Edits to a nanobody against a pterin-binding domain-containing protein

Target sequence: MVTKALFVRLEAKPGKEQEVEDFLMGGLPLVEQEPATIAWFGLKIAPSVYGIFDAFPDDAGRKAHLSGKVAEALMAKAPELFAHSPEIMNIDVLAAKLPS

Starting nanobody, numbered sequentially like the target: QVQLQESGGGLVQAGGSLRLSCAASGSGSDIYFTGWYRQAPGKEREQVAGIFWNGVEIYADSVKGRFTISRDNDTVYLQMNSLKPEDTAVYYCAAILIEGGGYITFQFYWGQGTQVTVSS

Predicted starting complex, target first:
């Protein structure tokens, strides 16, 4: 089950929206290699506002994700793509329903 | 809040070495990530190397095997060996802090840059 999550808010610079969407779609094959990332969502929230939501069994899984290939790609792309510094929230999961 | 001061840039012949330093001060928060980025004239800024809070190191493909990142307390170093003319750029240190509580507020704090020039 999941007990920890992250939400990352990403706001695209004007004209970079497609590149942010490509970045998010490119995150899926990277995260597929992370056994402790139980759920992962690349999100479009509003016309220039995006996000990542993901969930982990514990803090160790979350920490591994925070220094993994998706994090590496985010650190590389953030100066080019995002209007503001990414906002990352550490979340305790109080309740969850996942596929069996 | 953090302030970053780069040093160690300069002029060097191809094949030479330089060591860049990035000293952090003024922060009441832990550092999540420190990275080196570079920008050559007419090019976009690109990531060179970085180190996460847990010691995980990352490198751009173009510098793997030649550059080594390391950290000692509040100072992050970039050892640059086997330098090539294409490594010529302004090198910037950048850091992201961890705030307390249930948040990480990612704020990229940038240094002012240090020039590295590699002559052929």
């Amino acid at each position: 089950m999941v007990t920890k999550a992250l939400f990352v808010r990403l706001e695209a610079k004007p004209g970079k929206e497609q590149e942010v969407e490509d970045f998010l779609m490119g995150g899926l094959p990277l995260v597929e290699q992370e056994p402790a990332t139980i759920a992962w969502f690349g999100l479009k929230i509003a016309p220039s506002v995006y996000g990542i939501f993901d969930a982990f069994p514990d803090d160790a899984g979350r920490k591994a994700h925070l220094s993994g290939k998706v994090a590496e790609a985010l650190m590389a792309k953030a100066p080019e793509l995002f209007a503001h510094s990414p906002e990352i929230m550490n979340i305790d999961v109080l309740a969850a329903k996942l596929p069996s | 809040q953090v302030q970053l001061q780069e040093s160690g840039g300069g002029l060097v012949q191809a094949g030479g070495s330089l060591r860049l330093s990035c000293a952090a001060s003024g922060s009441g928060s832990d550092i999540y990530f420190t990275g080196w980025y570079r920008q050559a004239p007419g090019k976009e800024r690109e990531q060179v190397a970085g180190i996460f809070w847990n010691g995980v190191e990352i490198y751009a493909d173009s510098v793997k095997g030649r550059f080594t990142i390391s950290r000692d307390n509040d100072t992050v170093y970039l050892q640059m060996n086997s330098l090539k003319p294409e490594d010529t750029a302004v090198y910037y240190c950048a850091a992201i802090l961890i705030e307390g509580g249930g948040y990480i507020t990612f704020q990229f704090y940038w240094g002012q840059g240090t020039q590295v020039t590699v002559s052929s």

All structures and binding outcomes here were predicted, and none was measured.

The first design changed the binder's CDR1 residues Tyr32 to Gln and Phe33 to Tyr. In predicted binding, it was a large step backward from the template, the best design so far and initially the starting nanobody. Both original rings had packed against target Met75, and Tyr32 had also hydrogen-bonded to the backbone of target Leu66. No reliable pose emerged, but more polar side chains may have suited this hydrophobic patch poorly.

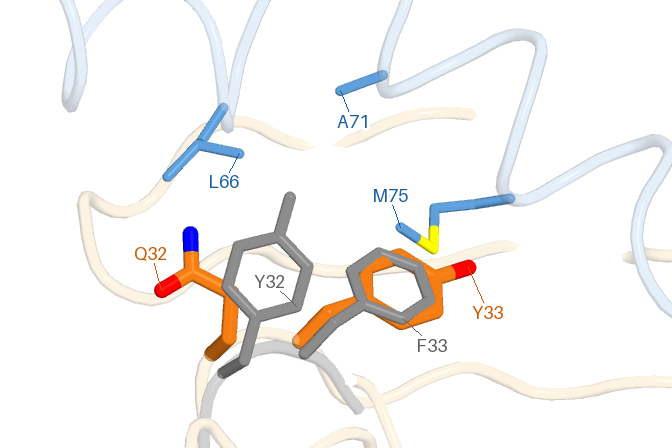
Tyr32 to Gln and Phe33 to Tyr near target Leu66, Ala71 and Met75, with old side chains gray, new ones orange and target residues blue. In every panel, a dashed line is a polar contact in that particular model; some don't hold up in repeat predictions, and the text doesn't count them.

Asn54 to Gln, Val56 to Leu and Ile58 to His in CDR2, with Gln107 to Leu in CDR3, gave a much looser predicted binder than the template. Asn54 had hydrogen-bonded to target Ser67, Val56 had rested against it, and Ile58 had contacted target Glu72. Gln107 had only grazed target Ser85. The new complex was too uncertain to single out a cause.

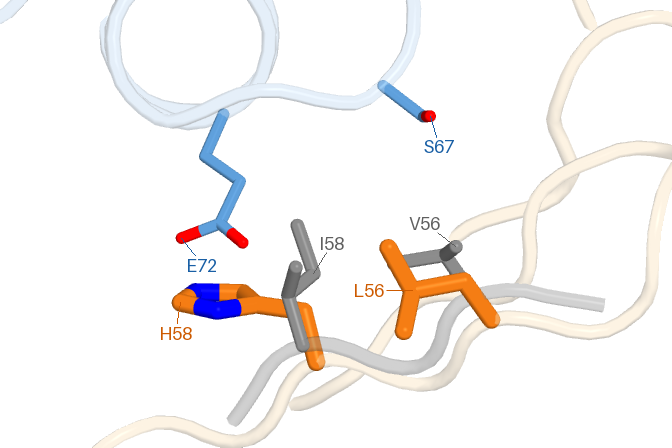
Ile58 to His and Val56 to Leu near target Ser67 and Glu72.

Carrying Val56 to Ile and Phe108 to Thr, the binder formed a far weaker predicted interaction than the template. Again no dependable pose was found. The CDR3 ring of Phe108 had covered target Ala78 and Pro79, a nonpolar surface that threonine was probably too small to reach.

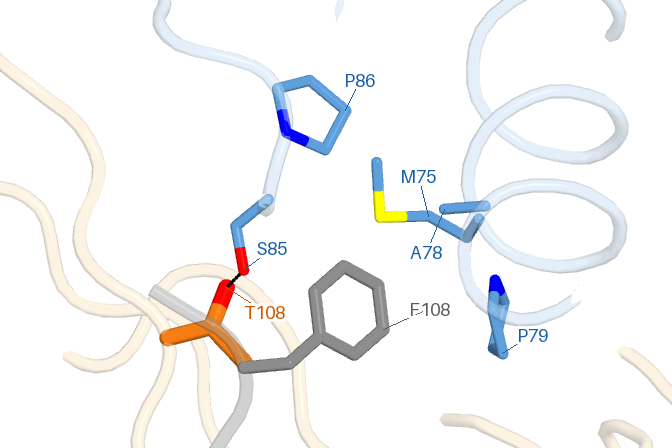
Phe108 to Thr near target Met75, Ala78 and Pro79.

The binder with Ile58 to Asn and Tyr103 to Arg outperformed the template in predicted binding, and replaced it. Asn58 added a hydrogen bond to target Glu72, where isoleucine had only packed. In CDR3, Arg103 traded tyrosine's contact with target Met89 for a salt bridge to target Glu87. Both edits gave an acidic residue a polar partner, which plausibly outweighed the contacts that binder Tyr32 and Tyr37 lost with target Met75.

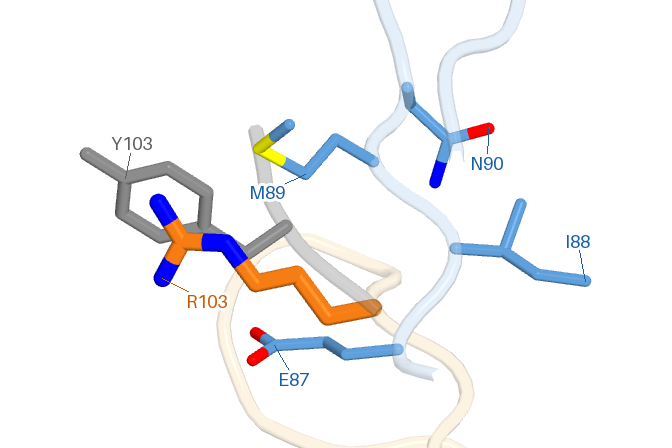
Tyr103 to Arg near target Glu87, Ile88 and Met89.

With Thr105 to Arg and Gln107 to Asp in CDR3, predicted binding rose, and this design became the template. Arg105 kept threonine's contact with target Ser85 and added another salt bridge to target Glu87. Asp107 hydrogen-bonded to Ser85, as glutamine had in the template. The added charge pairing was a possible explanation, although neither edit was tested alone.

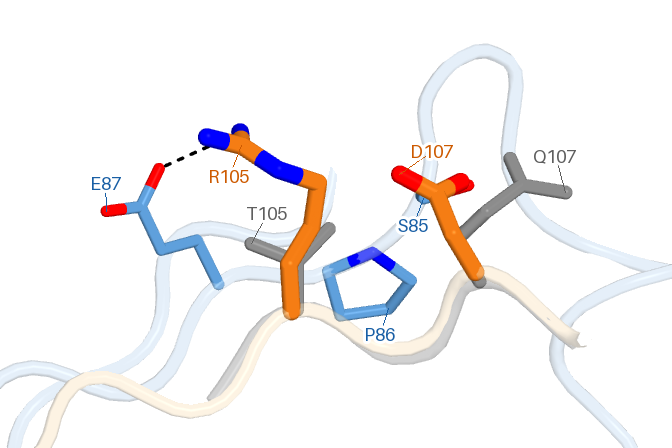
Thr105 to Arg and Gln107 to Asp near target Ser85, Pro86 and Glu87.

Relative to the template, Ile104 to Tyr and Phe106 to Leu seemed to favor complex formation in the prediction, and both were kept. These CDR3 positions retained their backbone hydrogen bonds to target Ile88 and Pro86, respectively. Tyr104 packed against Ile88 instead of target Leu66, while the smaller Leu106 gave up target Leu74, Met75 and Ser85 and lay against Pro86 and Ile88. Binder Tyr32 and Tyr37 regained Met75, and framework Glu44 formed a salt bridge with target Lys16, suggesting a better overall seating.

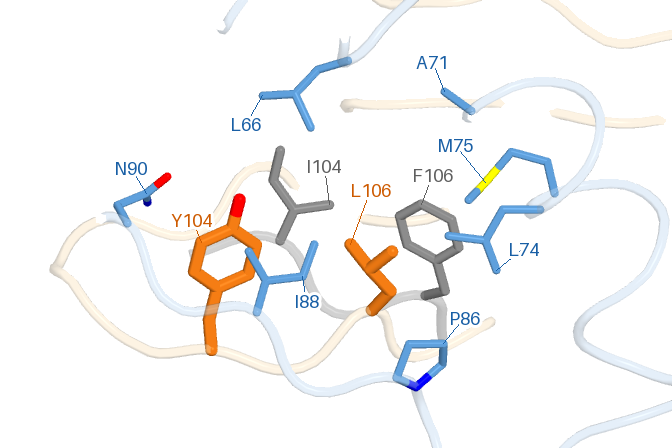
Phe106 to Leu and Ile104 to Tyr near target Leu66, Met75, Pro86 and Ile88.

In predicted binding, the combination of Asn54 to Asp, Val56 to Lys, Ile98 to Gln and Gly102 to Pro was an improvement, and it became the template. Asp54 preserved the hydrogen bond to target Ser67, and Lys56 added one that valine could not make. Position 98 made no lasting target contact before or after. Pro102 kept glycine's backbone bond to target Asn90 and may have stiffened CDR3, but the contributions could not be separated.

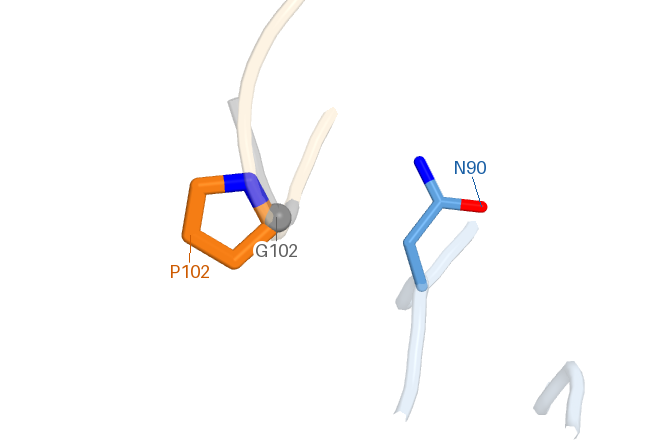
Gly102 to Pro near target Asn90.

Phe52 to Met and Arg103 to Tyr produced a looser predicted binder than the template. In CDR2, Met52 still touched target Ser67, Ala71 and Glu72 but no longer Met75. Tyr103 kept target Met89 and lost the Glu87 salt bridge. Either loss could have mattered, and binder Tyr32 and Trp53 also shed contacts.

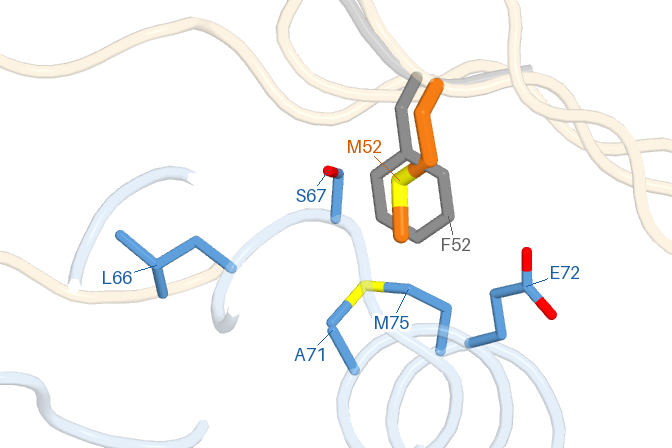
Phe52 to Met near target Ser67, Ala71, Glu72 and Met75.

Carrying Tyr32 to Ser, Pro102 to Gly, Arg103 to Glu and Arg105 to Asn, the binder made a weaker predicted interaction than the template, in a shifted pose. Ser32 only brushed target Leu66, Gly102 lost the bond to target Asn90, and positions 103 and 105 both left target Glu87. Removing both positive charges and adding a negative one near that glutamate may have displaced the loop.

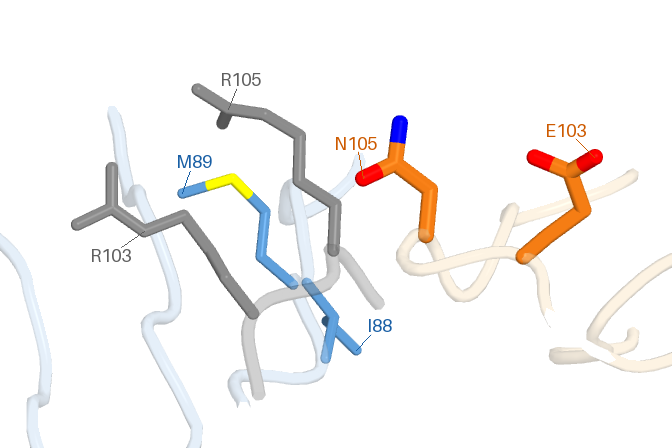
Arg105 to Asn and Arg103 to Glu near target Ile88 and Met89, with the old binder overlaid on the new pose.

The design with Tyr32 to Ser, Phe52 to Met, Pro102 to Glu and Arg105 to Lys greatly underperformed the template in predicted binding. Glu102 kept the backbone bond to target Asn90, and Lys105 stayed against target Ser85 and Glu87, though without the backbone bond to Ser85. Ser32 lost target Leu66, Met52 lost target Ala71, and binder Trp53 withdrew from target Lys63 and Leu66. Thinner aromatic cover of the target helices was a plausible cause.

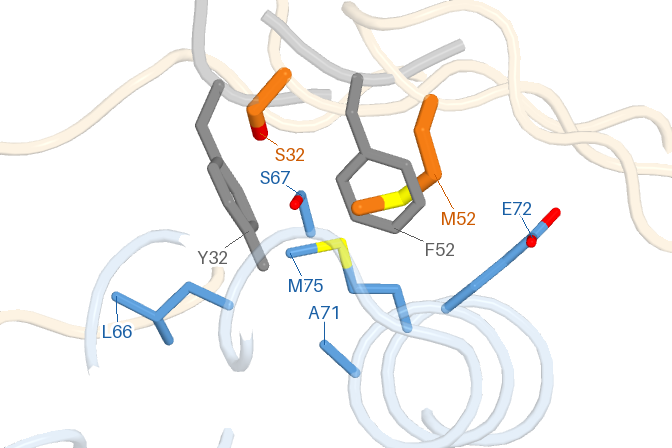
Phe52 to Met and Tyr32 to Ser near target Leu66, Ala71 and Met75.

With Tyr104 to Arg and Asp107 to Tyr in place, predicted binding fell. The pose shifted, and Arg104 bonded to the backbone of target Asn90 instead of Ile88, forming a salt bridge with target Asp92. Tyr107 lost the hydrogen bond to target Ser85, and binder Tyr32 lost its hold on target Met75. The new salt bridge apparently did not compensate for the changed strand pairing.

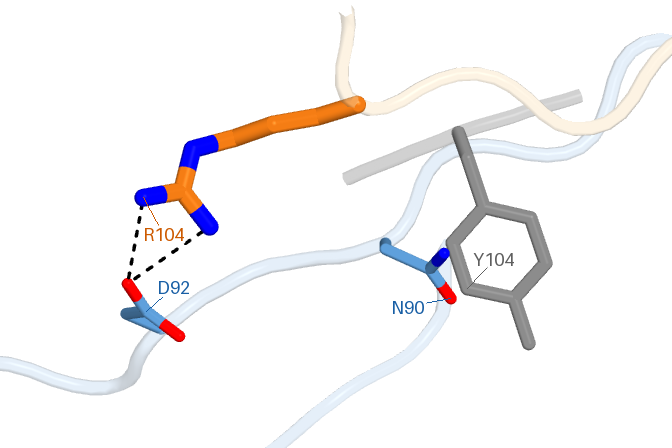
Tyr104 to Arg near target Asn90 and Asp92, with the old binder overlaid on the new pose.

Phe33 to Arg and Arg105 to Lys seemed to strongly disfavor the modelled complex relative to the template. The binder moved, Arg33 lost phenylalanine's packing against target Met75, and Lys105 only skimmed target Glu87 and Ile88. Binder Tyr32 and Tyr37 also left Met75, consistent with a charge being unwelcome at this hydrophobic site.

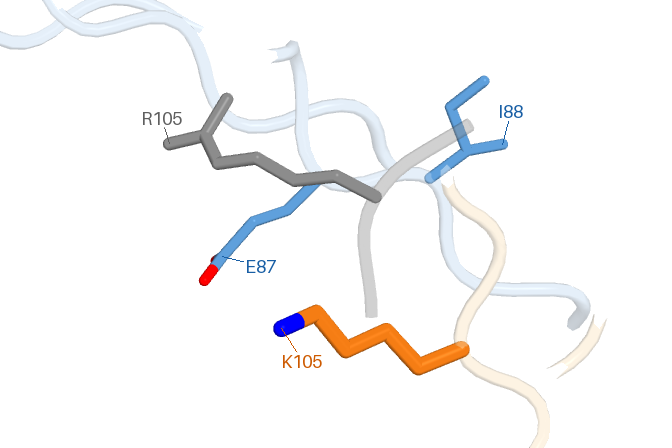
Arg105 to Lys near target Glu87 and Ile88, with the old binder overlaid on the new pose.

In predicted binding, Asp54 to Gly, Gly101 to Ser, Tyr104 to Ile and Phe108 to Tyr together were a large step backward. Gly54 had no side chain to bond with target Ser67, and Ser101 lost the backbone bond to target Asn90. Ile104 kept its backbone bond to target Ile88 but not the packing. Tyr108 left target Ala78 and Pro79 and scarcely met Met75, so the damage may have been cumulative.

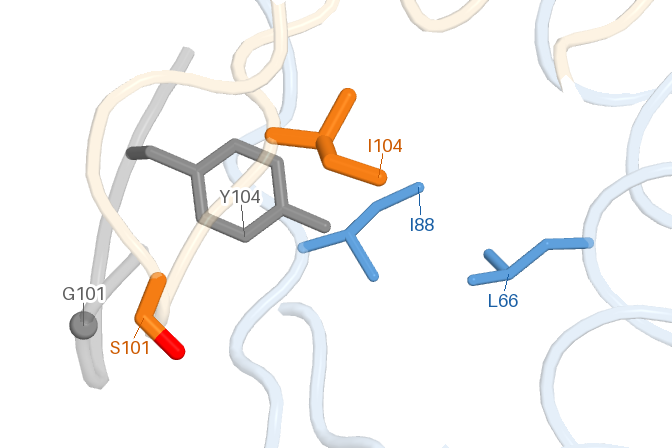
Tyr104 to Ile and Gly101 to Ser near target Leu66 and Ile88, with the old binder overlaid on the new pose.

Thr34 to Met, Phe52 to Leu, Ile96 to Val and Gly101 to Asp yielded a much looser predicted binder than the template. Position 34 in CDR1 remained without a stable target contact. Leu52 retained only target Ser67, losing Ala71, Glu72 and Met75, and the shorter Val96 in CDR3 hardly reached Met75. Asp101 lost the bond to target Asn90, again hinting that this position suited glycine's flexible backbone.

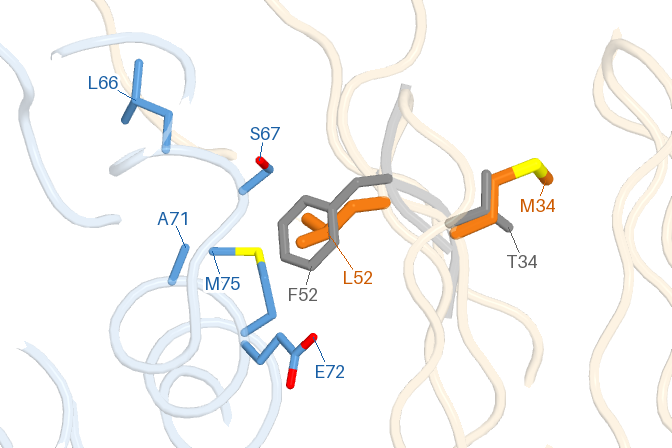
Phe52 to Leu and Thr34 to Met near target Ser67, Ala71, Glu72 and Met75.

Carrying Ile96 to Val and Arg103 to Tyr, the binder formed a predicted interaction that roughly matched that of the template, which was retained. Val96 again lost most of its contact with target Met75. Tyr103 left target Met89 and replaced the Glu87 salt bridge with a hydrogen bond. This tolerance suggested that the earlier losses involving these edits owed more to their companions, including the replacements of Phe52.

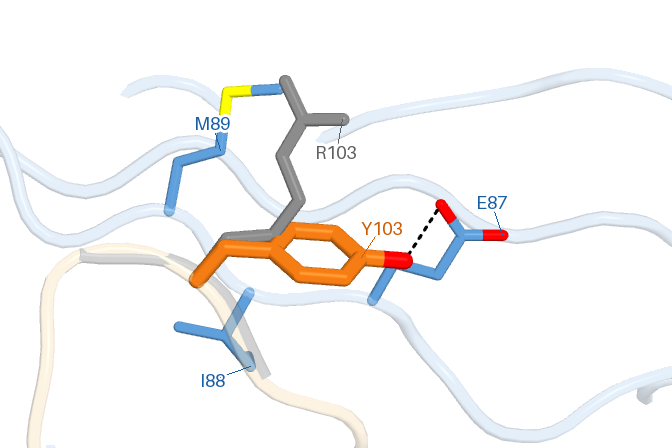
Arg103 to Tyr near target Glu87, Ile88 and Met89.

The binder with Pro102 to Met and Arg105 to Asn approximately matched the template in predicted binding and was not carried forward. Met102 kept the backbone bond to target Asn90, which needs no particular side chain. Asn105 made only glancing contact with target Ser85, Pro86 and Glu87. Arg105, which no longer formed its salt bridge in the template, thus appeared dispensable while Arg103 remained.

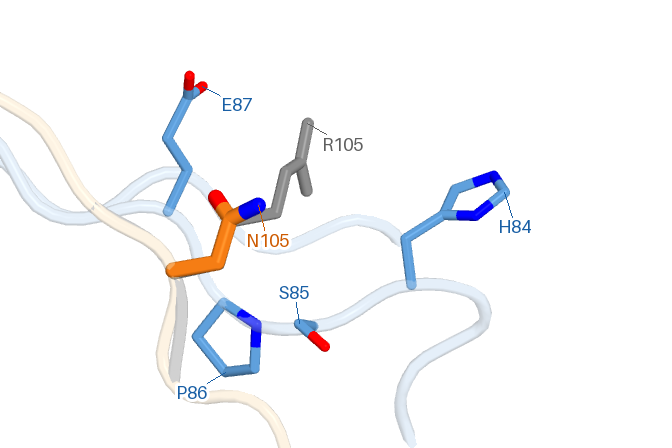
Arg105 to Asn near target Ser85, Pro86 and Glu87.

With Phe33 to Trp and Trp53 to Asp in place, predicted binding fell below the template's. Trp33 still packed against target Met75, but Asp53 in CDR2 lost the tryptophan's contacts with target Lys63, Leu66 and Ser67. Removal of that broad ring was the likelier cause, and the aspartate formed no compensating salt bridge with Lys63.

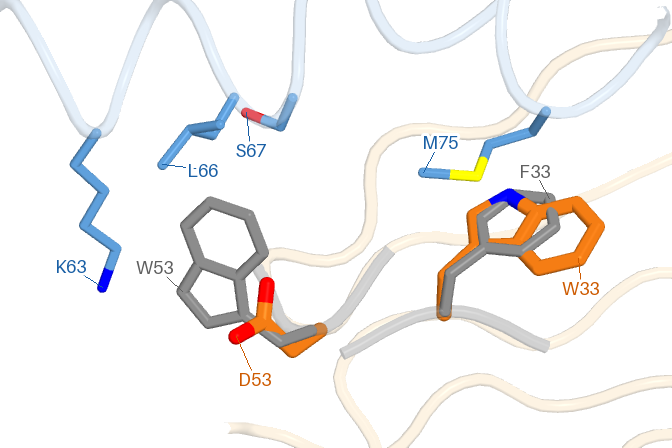
Trp53 to Asp and Phe33 to Trp near target Lys63, Leu66, Ser67 and Met75.

The best design overall was the template established by the seventh design, with a confidently modelled interface and far stronger predicted binding than the starting nanobody. It carried Asp54, Lys56, Asn58, Gln98, Pro102, Arg103, Tyr104, Arg105, Leu106 and Asp107.

Final sequence: QVQLQESGGGLVQAGGSLRLSCAASGSGSDIYFTGWYRQAPGKEREQVAGIFWDGKENYADSVKGRFTISRDNDTVYLQMNSLKPEDTAVYYCAAILQEGGPRYRLDFYWGQGTQVTVSS

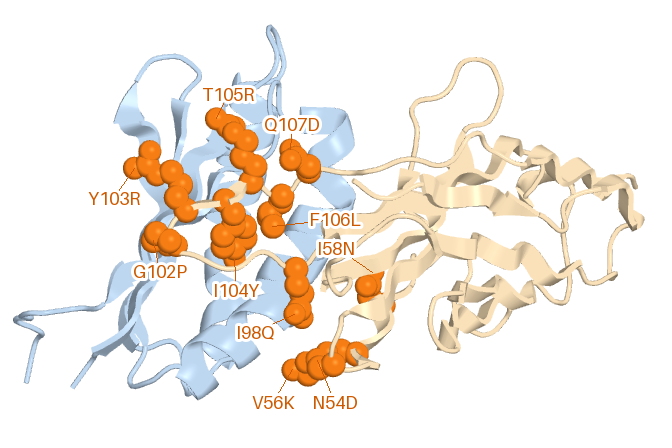
The final complex, with the target pale blue, the binder pale orange and side chains that differ from the start shown as orange spheres.

The predictions favored aromatic cover of the target helices around Leu66, Met75 and Pro79, supplied by binder Tyr32, Phe33, Phe52, Trp53 and Phe108. They also favored hydrogen-bonding side chains at binder positions 54 and 56 facing target Ser67, and a polar residue at 58 beside target Glu72. CDR3 did best with its backbone paired to target Pro86, Ile88 and Asn90, with glycine at 101, Tyr104 and Leu106 against Ile88, and Asp107 bonding to target Ser85. Target Glu87 suited a nearby arginine, although either Arg103 or Arg105 could be replaced with little predicted change.

The predictions argued against removing the aromatic rings or making them more polar, replacing Gly101, placing an acid at 103, or shifting CDR3 along the target strand. Because every design combined edits, these preferences for individual positions remained inferences.